# A nanobody against a Nocardia ANTAR domain protein

A methionine lies among leucine, valine and alanine side chains on a helical face of the target, an ANTAR domain-containing protein from Nocardia. This greasy patch, bordered by charged residues, was the site for a 113-residue nanobody. All structures and effects here were computed rather than measured, with each change judged by comparing predicted interface scores.

Target sequence: MTVTSSPLRDILRRAHAINLAHILGNEDEVTALLVALHDRHGLDGVATAMRVIEVFDRVAAQADGMDPNDVTFAVVAS

Starting nanobody: QVQLVESGGGLVQPGRSLRLSCAASGYTFGFLAMAWYRQAPGKQRELVASIFNFGLTLYADSVKGRFTISRDNGKNTVYLQMNSLKPEDTAVYYCNVFGRDYWGQGTQVTVSS

Co-folded model of the target and the binder:
Amino acid sequence: MTVTSSPLRDILRRAHAINLAHILGNEDEVTALLVALHDRHGLDGVATAMRVIEVFDRVAAQADGMDPNDVTFAVVAS
Amino acid sequence: QVQLVESGGGLVQPGRSLRLSCAASGYTFGFLAMAWYRQAPGKQRELVASIFNFGLTLYADSVKGRFTISRDNGKNTVYLQMNSLKPEDTAVYYCNVFGRDYWGQGTQVTVSS
């Protein structure tokens, strides 16, 4: 349990955890974390977390010389 | 550049159902998540439901148990099945992906006696 005075800080912490689980390929953990995020902060919290993750993925793609639209969390293909 | 085109809206009586469609074109990779939003006159656009490419669906409390988001097996069309419609569901409905800040024309849903 984390008690915070800022829902945004908690959402960002959860976004980080979701992104890490995604990088490690653990879809079951990504699912569990998204459900927990939704339970705590609603669908708006989920949307906020996804924007944060998408920004990180774009930066990482550019650093690797890839098109950010091909490698973002929002652009996971097949 | 991806285009998302909403359709399926209409005028219906309370308690009835509608199915909205969101057809994606101009893009070959799947999005992590697609979502339905709605905007009633004079109100801010609000998120209604999302579906992730690995199958997870999530809903706003106001529609949970009444609306179902789904995706066809071809992956380029997302649906919103809206059951037990209420007058407060009246809005223009939009689909979008997370992280994209431009919007289509939407599809009007009007629930009225």

Numbering runs sequentially along each chain, without an antibody scheme. Initially, the nanobody's CDR2 residues F52, F54, L56 and L58 covered the target's V30, L34, V35, H38 and V46. Its CDR3 residue F98 lay on the target's A47 and M50, CDR1 residue L32 on F73 and A74, and framework residue L47 on L43. Each round altered the incumbent, the best design up to that point.

## Round 1: Y59→I

Y59→I, in CDR2, scored level with the incumbent and was not kept. Tyrosine's backbone hydrogen bond to the target's H38 disappeared, and isoleucine only grazed L43. The pose shifted, bringing the binder's F31 onto the target's T72 and its L32 onto M50, which may have offset the loss.

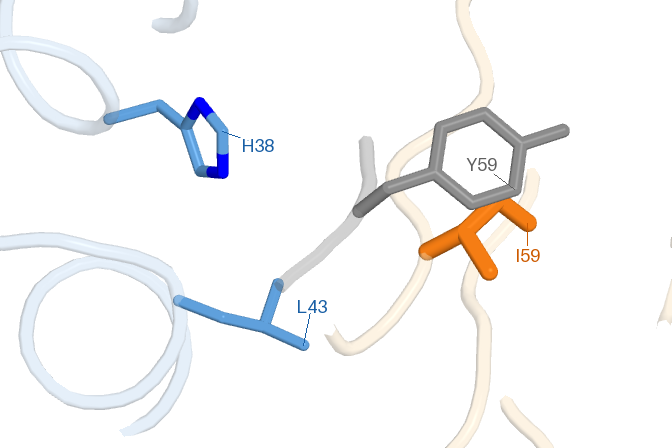
Y59→I near the target's H38 and L43, with the old side chain gray, the new one orange and target residues blue. Throughout, dashed lines are the polar contacts of just the one model drawn; a bond that most other predictions lack is treated as absent in the text.

## Round 2: F52→L/N53→G

F52→L/N53→G, both in CDR2, gave a far poorer predicted binder and was discarded. F52 had rested on the target's L34, while N53 hardly reached V76. The variant could not be placed reliably. Lost aromatic bulk or a looser loop could be responsible, but the pair did not separate them.

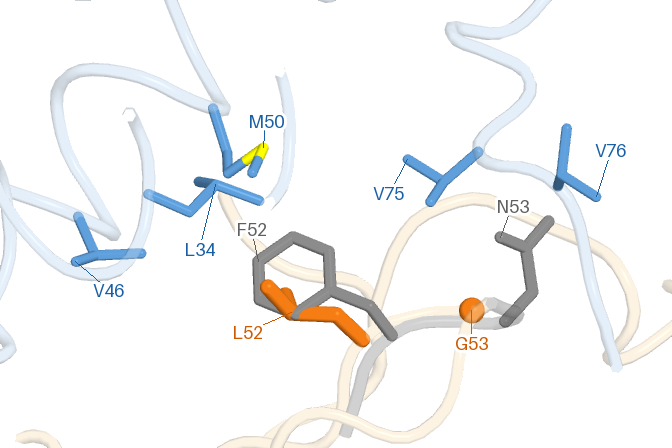
F52→L/N53→G with the target's L34, V46, M50, V75 and V76.

## Round 3: F54→L

F54→L, in CDR2, was computed to be unfavorable, so phenylalanine stayed. The ring had covered the target's V30, whereas leucine lay against E27, probably a less suitable partner for a hydrocarbon. New contacts from the binder's L32 to the target's V75 and V76 did not compensate.

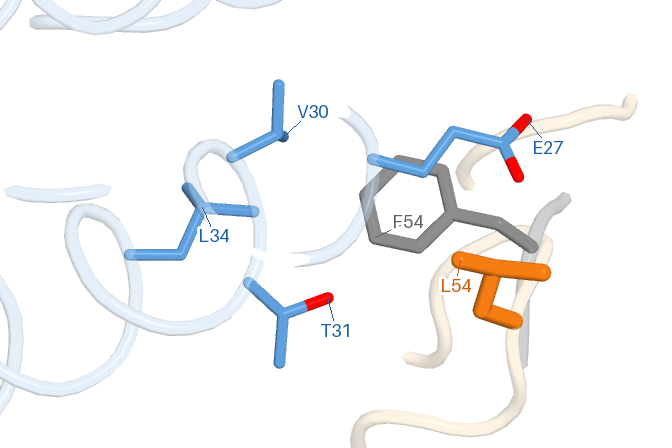
F54→L beside the target's E27, V30, T31 and L34.

## Round 4: S50→K

S50→K, in CDR2, scored far below the incumbent and was dropped. Serine had just brushed the target's L43, and with lysine no dependable pose emerged. A long, charged side chain presumably found neither room nor a partner on this nonpolar surface.

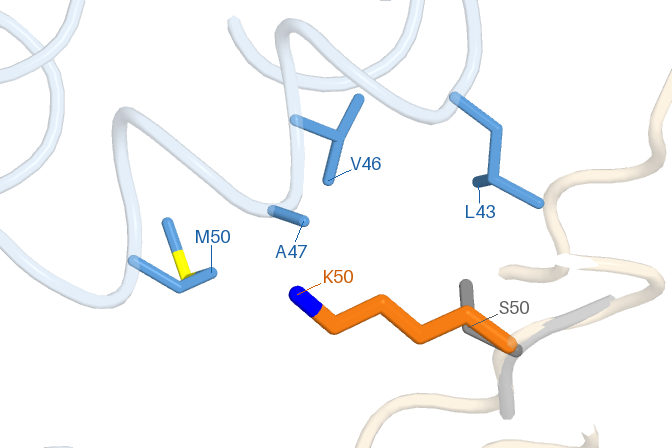
S50→K laid onto the earlier design's pose, with the target's L43, V46, A47 and M50.

## Round 5: G30→S

G30→S, in CDR1, was computed to be neutral and was not adopted. Both residues only skimmed the target's A74 and V75, so the hydroxyl apparently added little. The pose moved and the binder's L32 reached the target's M50, without a net benefit.

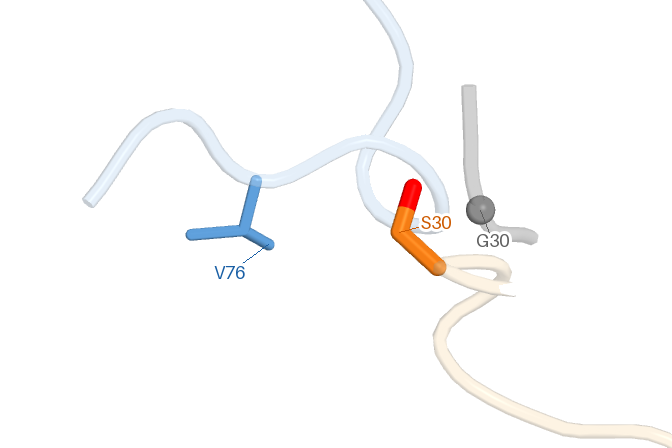
G30→S near the target's V76.

## Round 6: F52→V

F52→V was far inferior by the score, and the incumbent stood. With valine replacing the ring that had lain on the target's L34, the model found no convincing arrangement. Together with round 2, this suggested that smaller aliphatic residues could not fill the space.

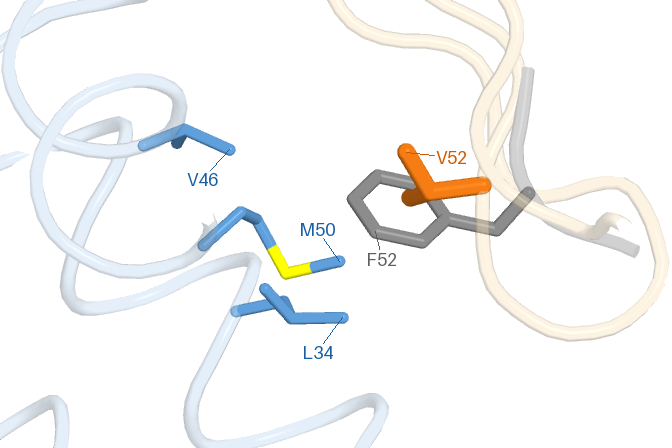
F52→V facing the target's L34, V46 and M50.

## Round 7: F98→M

F98→M, in CDR3, was a comparable predicted binder and was not retained. Methionine preserved the contacts with the target's A47 and M50 and added V46, while the binder's F31 and L32 picked up T72 and M50, respectively. A flexible hydrophobe seemed able to stand in for the ring.

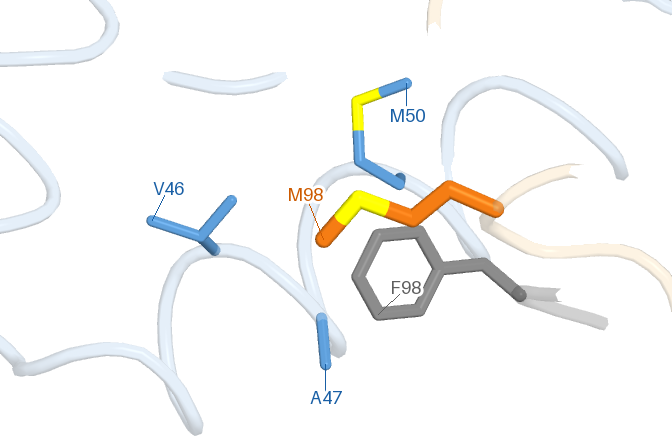
F98→M against the target's V46, A47 and M50.

## Round 8: L58→N

L58→N, in CDR2, was computed to be strongly unfavorable and was rejected. Leucine had nestled against the target's H38 and V46, but the asparagine variant had no trustworthy pose. The two are similar in size, so the likely cost was burying a polar amide.

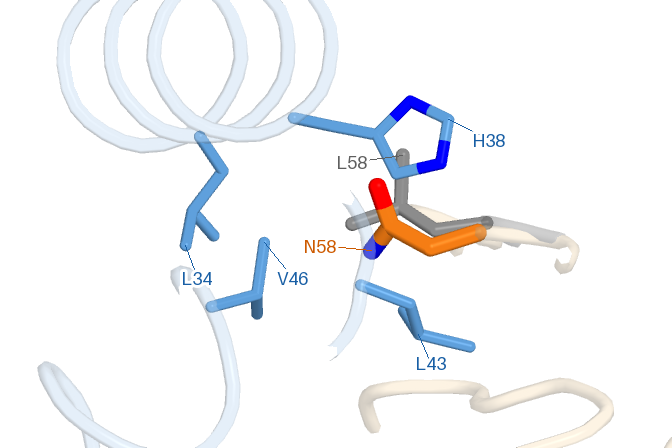
L58→N laid onto the earlier design's pose, with the target's L34, H38, L43 and V46.

## Round 9: F31→M

F31→M, in CDR1, was about equal by the score, so F31 remained. Phenylalanine had made only glancing contact with the target's A74, whereas methionine settled onto A74 and V75. The contacts did not explain why this closer fit brought no gain.

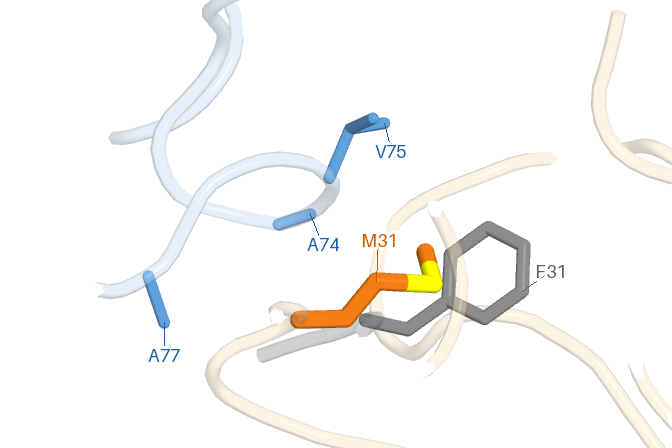
F31→M beside the target's A74, V75 and A77.

## Round 10: Y27→W

Y27→W, in CDR1, scored alongside the incumbent and was set aside. Tyrosine had no consistent partner, while the larger indole reached the target's D70. Leaning a ring on an acidic residue at the rim probably offered little.

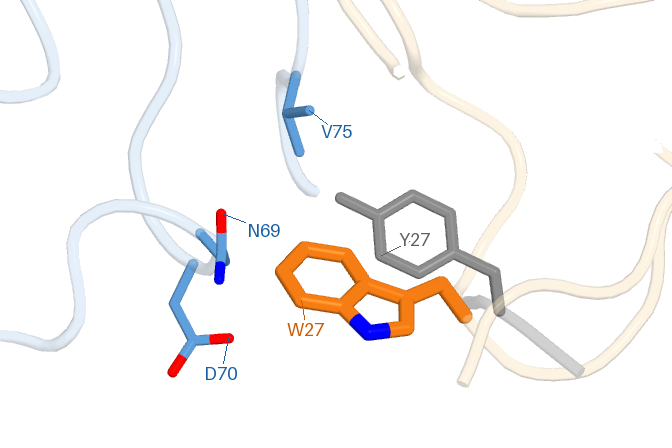
Y27→W near the target's N69, D70 and V75.

## Round 11: L56→V

L56→V, in CDR2, made a much poorer predicted binder and went no further. Leucine had spanned the target's L34 and V35, and with valine the complex could not be modelled with confidence. As valine is also hydrophobic, its shorter reach or branching near the backbone was the likelier problem.

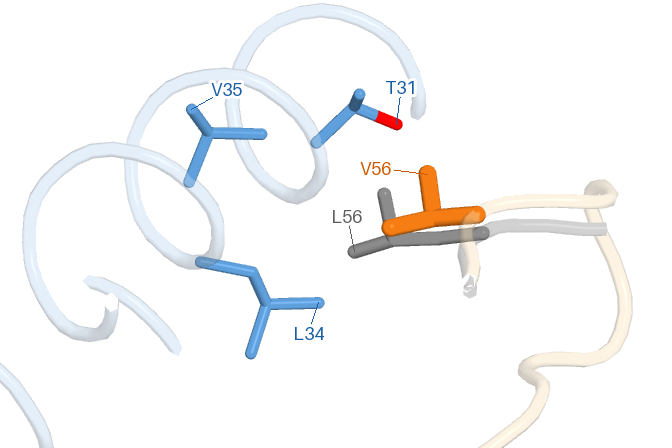
L56→V with the target's T31, L34 and V35.

## Round 12: G99→S

G99→S, in CDR3, was computed to be favorable and became the incumbent. Glycine had scarcely met the target's R51 and E54. Serine lay against E54 and hydrogen-bonded to it through both backbone and side chain, a hydroxyl being a natural donor for a carboxylate. The binder's F98 gained a backbone hydrogen bond to the target's R51, its F31 met F73, and its L32 met M50. Serine plausibly anchored the loop at the patch's polar border.

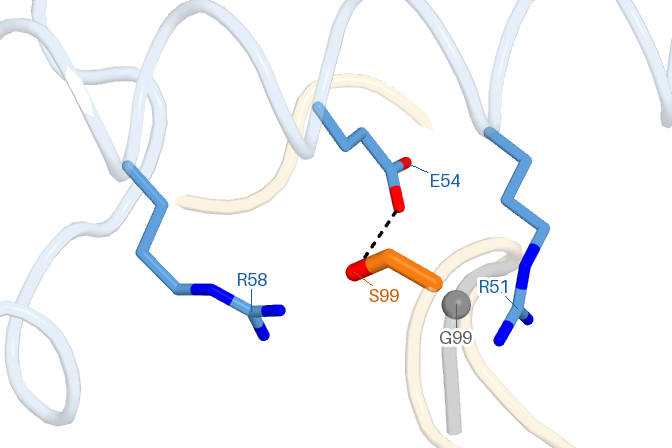
G99→S with the target's R51, E54 and R58.

## Round 13: Y27→N

Y27→N was computed to make little difference and was not carried forward. Tyrosine's faint contact with the target's D70 vanished, as did the packing of the binder's F31 on the target's F73. With tryptophan also neutral, position 27 appeared to contribute little.

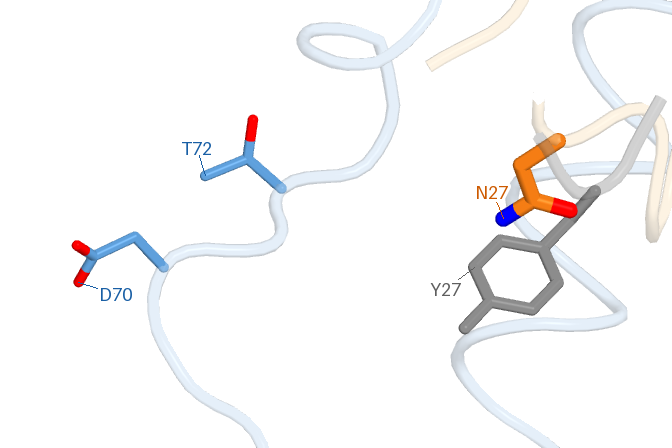
Y27→N near the target's D70 and T72.

## Round 14: M34→I

M34→I, in CDR1, scored above the incumbent and was kept alongside S99. Methionine had made no lasting contact, whereas isoleucine packed against the target's V75. The binder's L56 also recovered a contact with the target's V35. The stiffer, branched side chain may have helped directly or by steadying the neighboring loops.

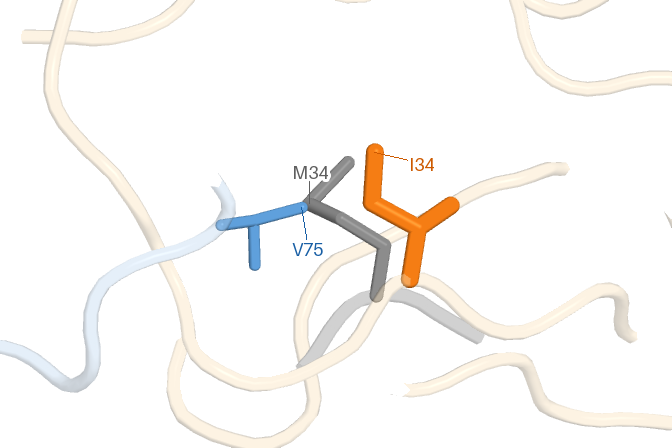
M34→I beside the target's V75.

## Round 15: F98→N

F98→N scored far below the incumbent and was abandoned. The packing on the target's A47 and M50 and the backbone hydrogen bond to R51 were lost, leaving asparagine only loosely near R51, E54 and T72. In the shifted pose, the binder's S99 bonded to R51 but stopped packing on E54, its R100 met E54, and its L58 met L43. Since methionine had been tolerated, the missing ingredient was probably hydrophobic bulk.

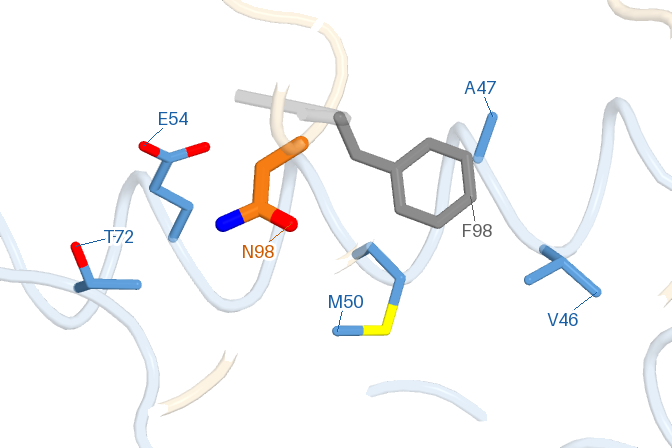
F98→N with the target's V46, A47, M50, E54 and T72.

## Round 16: L32→N/Y59→M

L32→N/Y59→M, in CDR1 and CDR2, was superior by the score and became the incumbent. Position 32 left the target's F73 and only brushed M50, while M59 preserved the backbone hydrogen bond to H38. The pose shifted, and the binder's F31 settled among the target's I18, H22 and V30. The binder's F54 lost contact with the target's T31, its L56 with V35, and its D101 gave up a salt bridge to R51. Burial of F31 plausibly outweighed these losses, though neither change was tested alone.

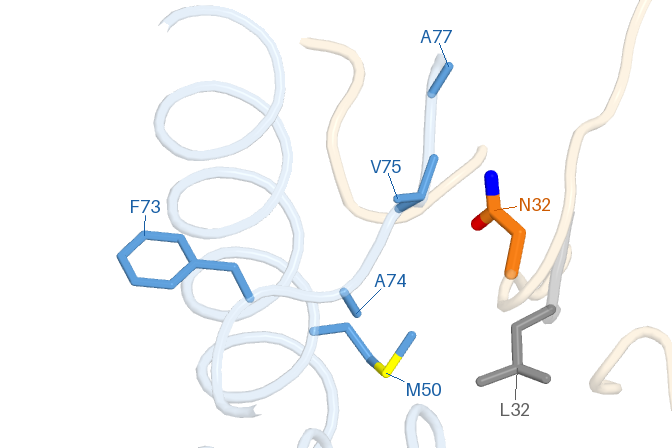
L32→N with the target's M50, F73, A74, V75 and A77.

## The final design

The best design combined L32→N/M34→I/Y59→M/G99→S. It was a far better predicted binder than the start, with a confidently modelled interface.

Final nanobody: QVQLVESGGGLVQPGRSLRLSCAASGYTFGFNAIAWYRQAPGKQRELVASIFNFGLTLMADSVKGRFTISRDNGKNTVYLQMNSLKPEDTAVYYCNVFSRDYWGQGTQVTVSS

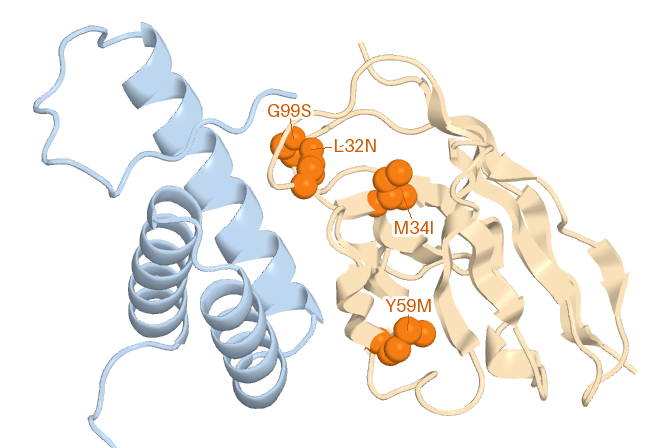
The final complex, with the target pale blue, the binder pale orange and side chains that differ from the start as orange spheres.

## What the target wants

The predictions favored broad hydrophobic coverage of the helical face. In the final model, the binder's F52 lay on the target's L34, V46 and M50, its F54 on E27 and V30, its L56 on T31 and L34, and its L58 on H38 and V46. Aromatics were preferred at 52 and 54, and leucines at 56 and 58. Position 98 needed a large hydrophobe over the target's A47 and M50, with methionine an acceptable substitute.

The binder's F31 filled a pocket formed by the target's I18, H22, V30, L34, M50 and I53, a pose reached with N32 and M59 together and in which no alternative to F31 was tried. The binder's L47, never varied, covered the target's L43. Isoleucine was favored over methionine at binder position 34, although its contact with the target's V75 did not persist.

At the polar margins, the predictions favored serine at binder position 99 beside the target's E54, and the final model retained backbone hydrogen bonds from positions 59 and 98 to the target's H38 and R51. They argued against smaller side chains at binder positions 52, 54 and 56, asparagine at 58 or 98, and lysine at 50.